Researcher: This site mixes oily helical surfaces with charged side chains, so a binder has to cover the former while accommodating the latter. The target is an HTH arsR-type domain-containing protein from Leptolinea, possibly just one domain of it, and the binder is a 93-residue helical minibinder.

Target: MQALADPTRLIILRLIRAMSMTNTDMAAYLGLARPTVSIHARILREAGLIRSWEEGRVTRHEIDPAAVHKLFRDLEKFLDLPSE

Starting binder: SSPEERRRLARRLRQILAVLRSRRRALERIVAAGNPADSDLFMALVGNSALVLVENMPAIRAAREALEREEFVRLLRQIKAELRAIHRIYENA

In silico complex, binder last:
């Protein structure tokens, strides 16, 4: 299934997009354990939707710009009228 | 599908269209102001626009089956045009 099918992962992606939050911040905001947030972030990263890096002792995330372009192209194709 | 379901799906597609128009217009204002690439708001609007479509793919699929063809095509073309416009703004930033 798609990495975006999970409601919690959609919320995490929106938080990353809006604020570039850390796993600690997201865990606090969502009321989740940090390992749970890390698992969701890993799934998003493996799907190519976010980039992650270390900033001091914390991991930060951002939307991967190339993945955003691909997502738009895929959605534009989804919205094509079928010629079938 | 029932007439009530068809009306609900048409309303949902019009709601999607209204959201994308609002986001496109906001993005145009940010670009006109001169600093689009470094704005958290710019990236939030771009990403949120794509995610609105992702979240509503099932509703669009259902509308393809349920709505009258001309109504569906008209709404879909407008939704696509707005999404492409947002994508172009992002590409050019």
């Amino acid at each position: 299934m798609q990495a975006l099918a999970d409601p919690t992962r959609l919320i995490i992606l929106r938080l990353i997009r809006a604020m570039s939050m850390t796993n600690t911040d997201m865990a606090a905001y969502l009321g989740l354990a940090r390992p749970t947030v890390s698992i969701h972030a890993r799934i998003l990263r493996e799907a190519g939707l976010i980039r992650s890096w270390e900033e001091g002792r914390v991991t930060r995330h951002e939307i991967d710009p190339a993945a955003v372009h691909k997502l738009f192209r895929d959605l534009e194709k989804f919205l094509d009228l079928p010629s079938e | 599908s029932s007439p009530e379901e068809r009306r609900r799906l048409a309303r949902r597609l019009r709601q999607i269209l209204a959201v994308l128009r609002s986001r496109r217009r906001a993005l145009e204002r940010i670009v006109a102001a001169g600093n689009p690439a470094d704005s958290d708001l710019f990236m939030a609007l771009v990403g949120n626009s794509a995610l609105v479509l992702v979240e509503n793919m099932p509703a669009i699929r259902a509308a393809r089956e349920a709505l009258e063809r001309e109504e569906f095509v008209r709404l879909l073309r407008q939704i696509k045009a707005e999404l492409r416009a947002i994508h172009r703004i992002y590409e050019n930033a």

Modeller: The structures and binding effects are all computed estimates, which only experiments could confirm. Each mutant is compared with the template, the best design up to that point.

Researcher: In binder helix 3, Leu83 contacts target Phe72, Leu75 and Glu76, and Tyr90 contacts target Val68 and His69. Is predicted binding better after p.Leu83Thr + p.Tyr90Phe?

Modeller: Better, yes, and this becomes the template. Thr83 meets target Phe72 and Leu79, while Phe90 keeps the tyrosine's partners and adds Pro65. Dropping the hydroxyl may suit that largely nonpolar patch, but either change could be responsible.

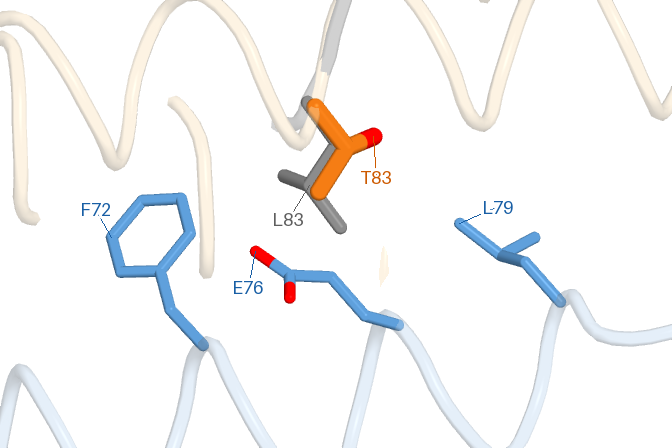
p.Leu83Thr beside target Phe72, Glu76 and Leu79, with the old side chain gray, the new one orange and target residues blue. Only one of the repeated predictions is pictured each time, with dashes for its possible hydrogen bonds; the text follows the consensus of the predictions, so the two can differ.

Researcher: Leu51, in binder helix 2, rests against target Ala5, Arg9 and Leu49, and Phe90 against target Pro65, Val68 and His69. Is p.Leu51Lys + p.Phe90Leu likely to strengthen binding?

Modeller: No, it probably weakens it. Lys51 finds no lasting partner, Leu90 retains only target His69, and the binder shifts. Both changes give up nonpolar contact, a plausible cause.

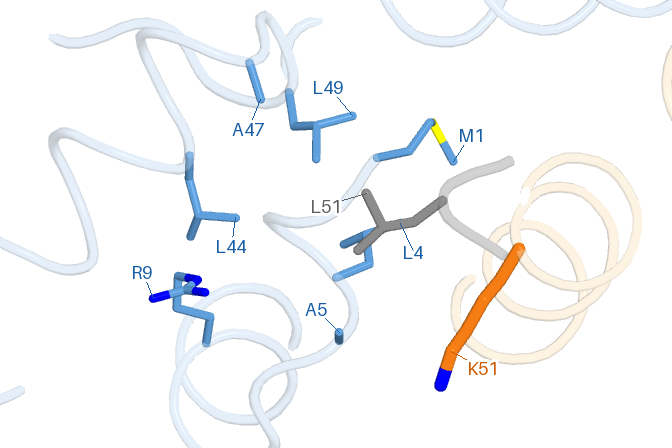
p.Leu51Lys with target Ala5, Arg9 and Leu49.

Researcher: In binder helix 2, Asp40 touches target Arg17 and Ala18, and Asn56 hydrogen-bonds to the target's Leu4 backbone. How would p.Asp40Glu + p.Asn56Gln fare?

Modeller: Likely worse than the template. Glu40 only grazes target Arg17, Gln56 loses the hydrogen bond, and the binder repositions. Each change preserves the chemistry but adds a carbon, perhaps overshooting its partner.

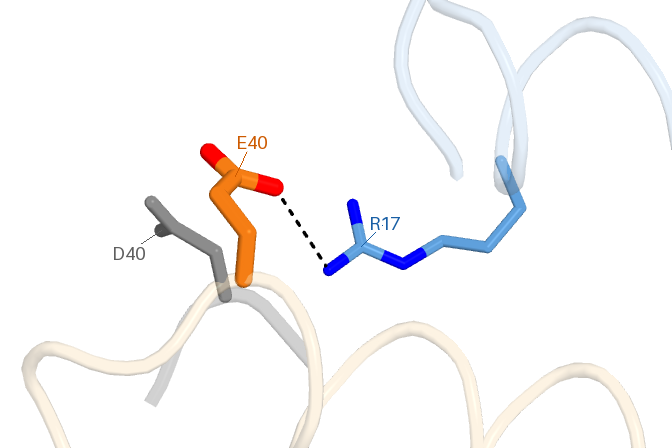
p.Asp40Glu beside target Arg17.

Researcher: His87, in binder helix 3, hydrogen-bonds to target His69 and Glu76 and leans on Phe72. How does p.His87Arg stack up?

Modeller: Behind the template in predicted binding. Arg87 forms a salt bridge with target Glu76 and still meets Phe72, but loses His69. The compact ring seems better suited to linking both polar partners.

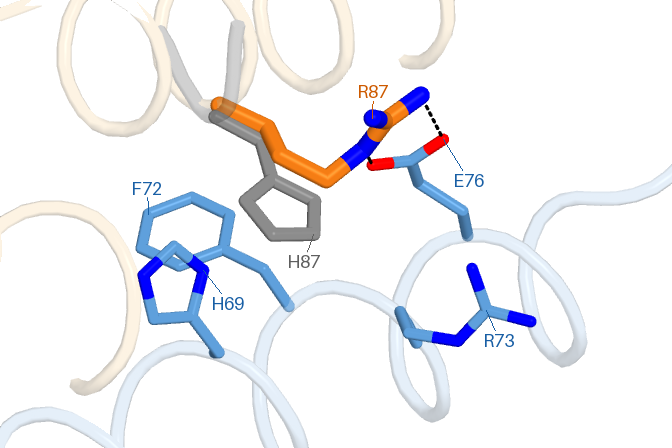
p.His87Arg with target His69, Phe72 and Glu76.

Researcher: Leu53, in binder helix 2, nestles against target Leu75 and Leu79. Does p.Leu53Met improve modelled binding?

Modeller: No, it is about unchanged, so leucine stays. Methionine reaches the same target leucines, suggesting that either hydrophobic shape serves.

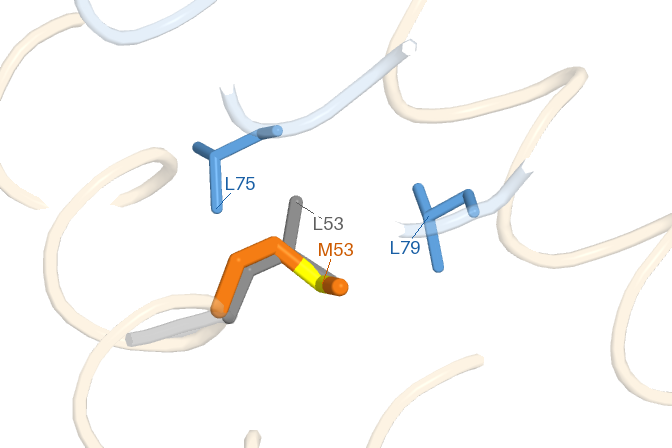
p.Leu53Met with target Leu75 and Leu79.

Researcher: Asn48, in binder helix 2, touches target Leu10. Is p.Asn48His likely to strengthen binding?

Modeller: Yes, likely, and it joins the template. His48 keeps target Leu10 and adds Ala5. The ring probably offers more packing surface than the amide while remaining polar.

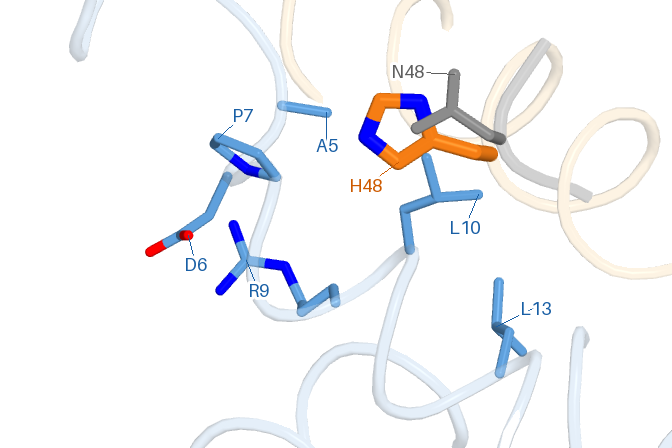
p.Asn48His with target Ala5 and Leu10.

Researcher: In binder helix 2, Leu45 contacts target Leu10, while Glu55 touches target Ala5 and forms a salt bridge with Arg9. How would p.Leu45Ile + p.Glu55Tyr do?

Modeller: Likely far worse than the template. Ile45 loses its hold on the target, and Tyr55 merely brushes Arg9. Altered branching and the missing negative charge could both contribute.

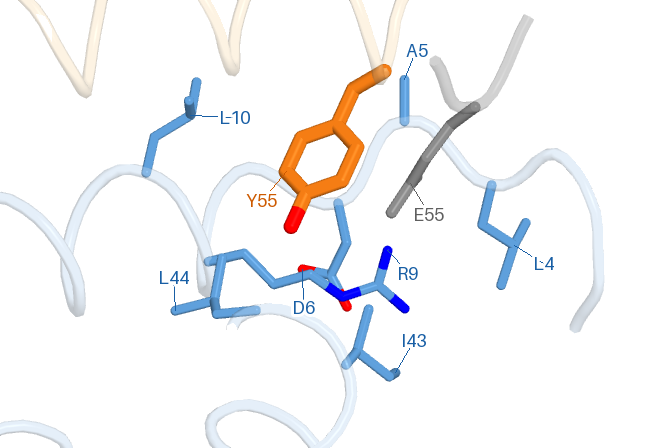
p.Glu55Tyr near target Ala5 and Arg9.

Researcher: Ile16, in binder helix 1, grazes target Leu4, and binder Leu51 still meets target Ala5, Arg9 and Leu49. Where does p.Ile16Thr + p.Leu51Lys stand?

Modeller: Far behind, by prediction. Thr16 has no stable contact, and the binder moves, leaving Lys51 near target Arg14. Lost packing and repulsion between positive charges are plausible causes, though the threonine's share is unknown.

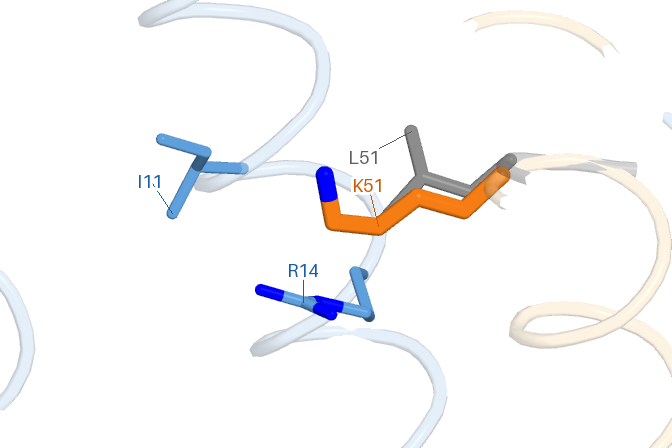
p.Leu51Lys near target Ile11 and Arg14.

Researcher: Met43, in binder helix 2, spans target Arg17, Ile63 and Val68, and binder Phe90 covers target Pro65, Val68 and His69. Is predicted binding better after p.Met43Leu + p.Phe90Trp?

Modeller: No, it's worse. Trp90 keeps the same partners, but Leu43 misses target Val68, and binder Asp40 loses a salt bridge to target Arg14. Leucine may be too short, or tryptophan too bulky.

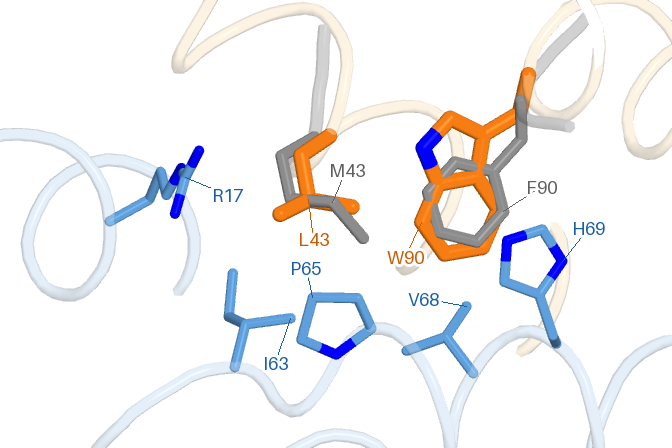
p.Met43Leu + p.Phe90Trp with target Arg17, Ile63, Pro65, Val68 and His69.

Researcher: Binder Leu51 lies against target Ala5, Arg9 and Leu49, and Arg84, in helix 3, against target Glu76. Is p.Leu51Met + p.Arg84Gln likely to help binding?

Modeller: No, it is probably neutral, and neither change is kept. Met51 settles against target Leu44, Ala47 and Leu49, and Gln84 still touches Glu76. Methionine presumably preserves the oily contact that lysine does not.

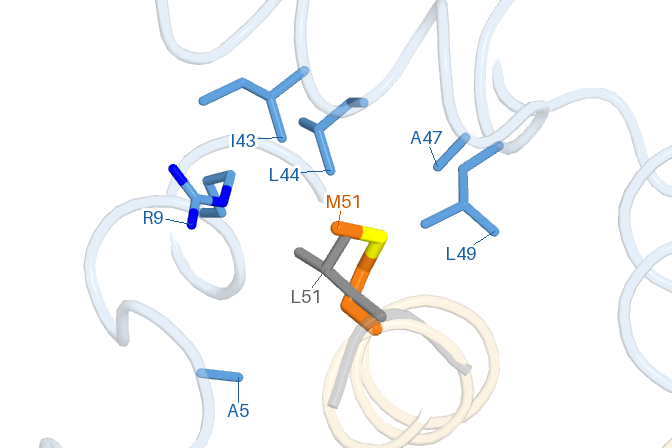
p.Leu51Met with target Leu44, Ala47 and Leu49.

Researcher: Lys80, in binder helix 3, touches target Leu79 and forms a salt bridge with Asp80. Binder Phe90 has its usual partners, target Pro65, Val68 and His69. How would p.Lys80His + p.Phe90His fare?

Modeller: Likely much worse than the template. His80 keeps target Leu79 but trades the salt bridge for a hydrogen bond to the Glu76 backbone. His90 hydrogen-bonds to target His69 but leaves Pro65 and Val68. The new bonds apparently cannot offset what is lost.

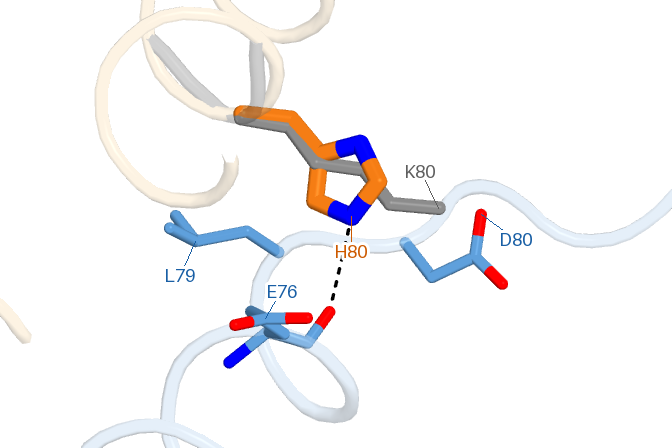
p.Lys80His with target Glu76, Leu79 and Asp80.

Researcher: Arg64, in binder helix 2, only skims target Leu81 and Pro82. How does p.Arg64Asp compare?

Modeller: Roughly level in the predictions, so arginine stays. Asp64 just brushes target Leu81. So marginal a contact may explain why reversing the charge matters little.

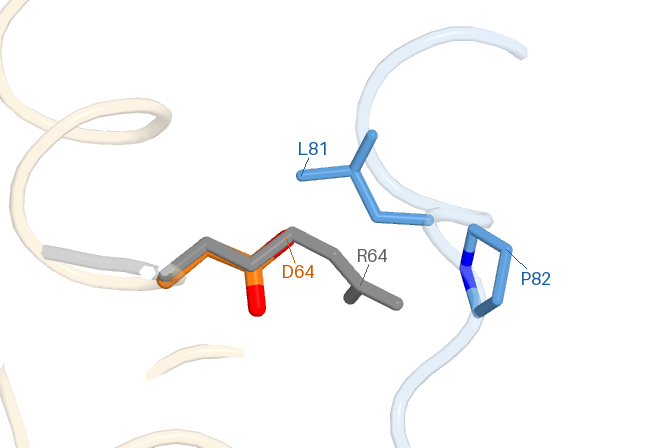
p.Arg64Asp near target Leu81 and Pro82.

Researcher: Gly47, in binder helix 2, scarcely reaches target Leu13 and Leu49, while binder Lys80 meets target Leu79 and Asp80. Is modelled binding better after p.Gly47Met + p.Lys80Val?

Modeller: No, it's worse. Met47 reaches target Leu13, Leu49, Ile63 and Val68, and Val80 keeps only Leu79. Nearby, the binder loses its contacts with target Arg14 and a backbone hydrogen bond to Arg17. Methionine may fill space at its neighbours' expense, although valine could also contribute.

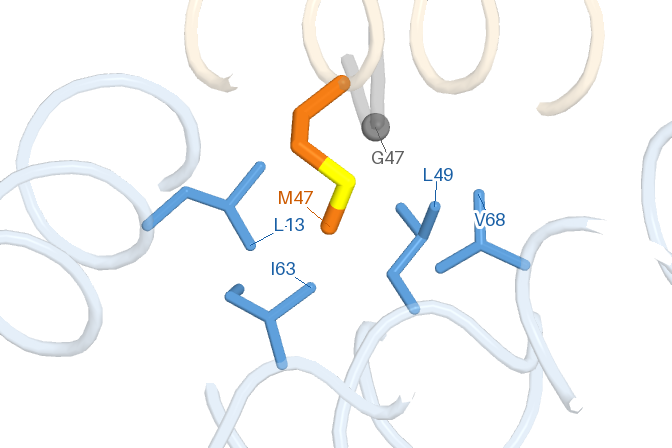
p.Gly47Met among target Leu13, Leu49, Ile63 and Val68.

Researcher: Arg23, in binder helix 1, has no regular target contact, and binder Lys80 still touches target Leu79 and pairs with Asp80. Is p.Arg23His + p.Lys80Glu likely to strengthen binding?

Modeller: Yes, likely, and both changes enter the template. His23 also lacks a partner, and Glu80 keeps target Leu79 while sitting near the like-charged Asp80. Binder Arg84 gains a salt bridge to target Glu76, which may compensate, but the contacts don't fully explain this result. The lysine's salt bridge appears dispensable.

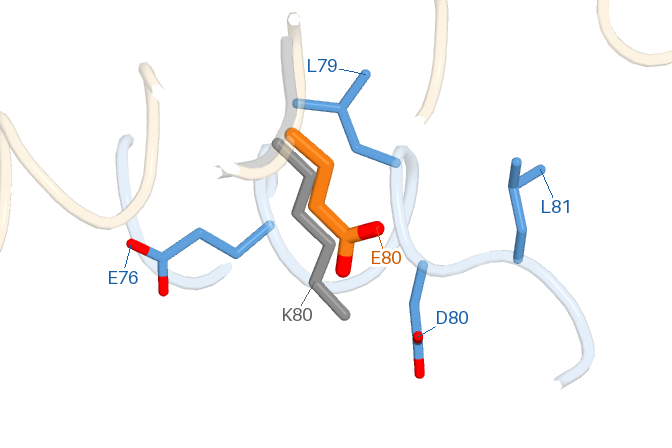
p.Lys80Glu with target Glu76, Leu79 and Asp80.

Researcher: Val46, in binder helix 2, contacts target Phe72, and binder Phe90 sits over target Pro65, Val68 and His69. How would p.Val46Ile + p.Phe90Arg fare?

Modeller: Likely far worse than the template. Ile46 retains target Phe72, whereas Arg90 exchanges the ring's packing for a hydrogen bond to the Pro65 backbone. That exchange is the more obvious suspect, though crowding by isoleucine remains possible.

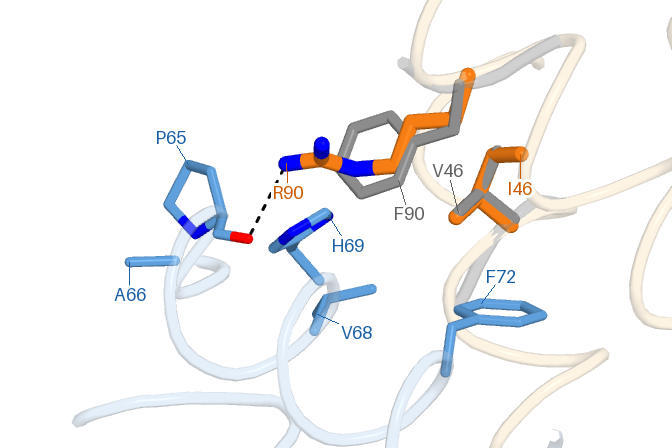
p.Val46Ile + p.Phe90Arg with target Pro65, Val68, His69 and Phe72.

Researcher: Binder Glu80 rests on target Leu79, close to target Asp80. How does p.Glu80Tyr stack up?

Modeller: Far behind in predicted binding. Tyr80 contacts target Glu76, Leu79 and Asp80, yet the binder loses its salt bridge to Arg14, its hydrogen bond to Arg17 and some packing on Val68. Despite removing the like charges, the ring may disturb how the whole binder sits.

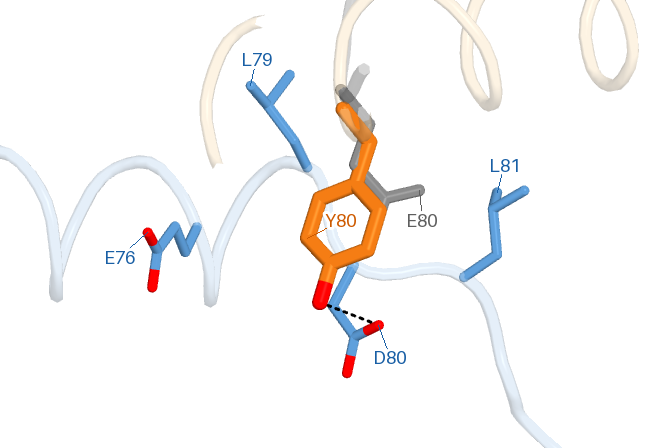
p.Glu80Tyr with target Glu76, Leu79 and Asp80.

Researcher: Ala44, in binder helix 2, tucks against target Leu13 and Arg14. Is predicted binding better after p.Ala44Gly?

Modeller: No, it's worse. Gly44 makes only glancing contact with target Leu10, Leu13 and Arg14. The methyl group probably fills a small space, and glycine also tends to destabilize helices.

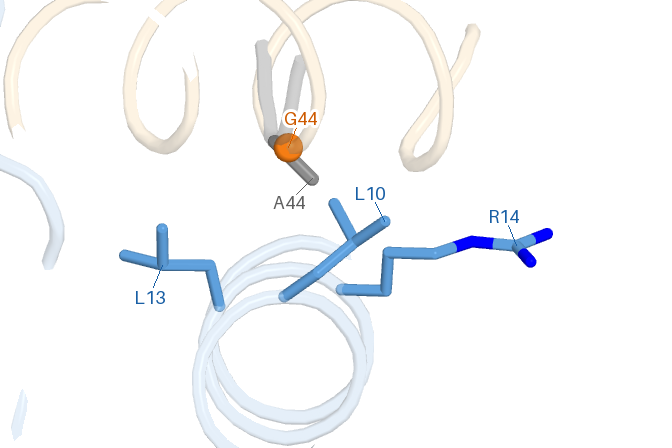
p.Ala44Gly with target Leu10, Leu13 and Arg14.

Researcher: Binder Met43 reaches target Arg17, Ile63 and Val68, and binder Arg84 pairs with target Glu76. Is p.Met43Tyr + p.Arg84Tyr likely to strengthen binding?

Modeller: No, it probably weakens it. Tyr43 keeps only target Arg17, and Tyr84 hardly touches Glu76. A rigid ring may not follow methionine's path, and the lost salt bridge could add to the cost.

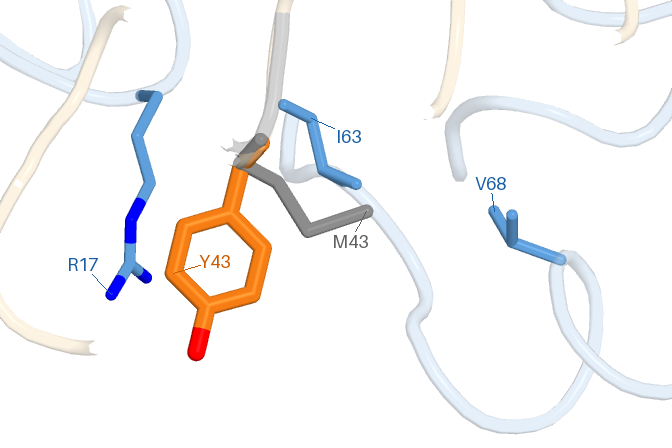
p.Met43Tyr with target Arg17, Ile63 and Val68.

Researcher: In this template, binder Leu51 contacts target Arg9 and Leu49. How would p.Leu51Asp fare?

Modeller: Likely far worse. Asp51 makes no persistent contact, even with target Arg9, and the binder shifts. Taken with the lysine and methionine mutants, this suggests that the position needs hydrophobic bulk and tolerates neither charge.

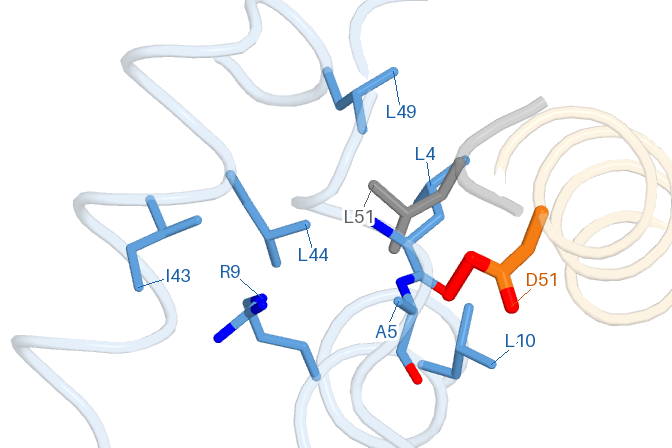
p.Leu51Asp near target Arg9 and Leu49.

Researcher: Which design comes out best overall?

Modeller: The one carrying p.Arg23His + p.Asn48His + p.Lys80Glu + p.Leu83Thr + p.Tyr90Phe. It is predicted to bind far better than the starting binder, with a confidently modelled interface.

Final binder: SSPEERRRLARRLRQILAVLRSHRRALERIVAAGNPADSDLFMALVGHSALVLVENMPAIRAAREALEREEFVRLLRQIEAETRAIHRIFENA

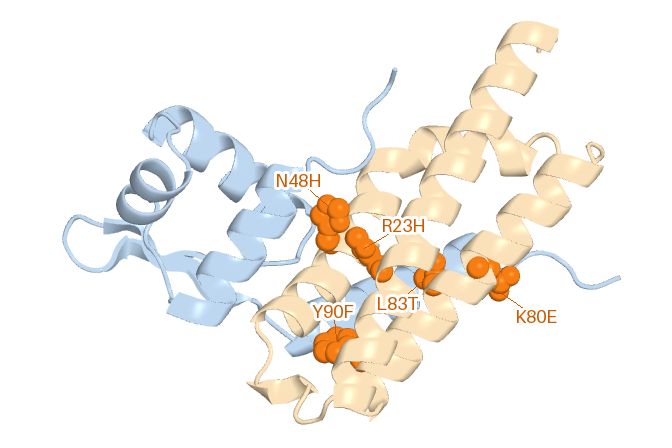
The final complex, with the target pale blue, the binder pale orange and side chains that differ from the start as orange spheres.

Researcher: What does this target want from a binder?

Modeller: The predictions favor close nonpolar packing along binder helices 2 and 3. In helix 2, that means leucine or methionine at 51, by target Leu49, and at 53, by target Leu75. It also means alanine rather than glycine at 44, histidine at 48 against target Ala5 and Leu10, and probably flexible methionine at 43. Binder Asp40 and Glu55 supply negative charges opposite target Arg14 and Arg9.

In helix 3, they favor histidine at 87, linking target His69 and Glu76, and phenylalanine at 90, over target Pro65 and Val68. The support for Phe90, Thr83, Glu80, Met43, Asp40 and Glu55 rests wholly or mostly on paired changes, so it is less certain. Binder position 64 seems tolerant.

The predictions argue against charge at binder position 51, arginine at 87, tyrosine at 80 and, more tentatively, polar side chains at 90 or bulk at 47. A new contact often fails to improve predicted binding when existing ones are lost with it.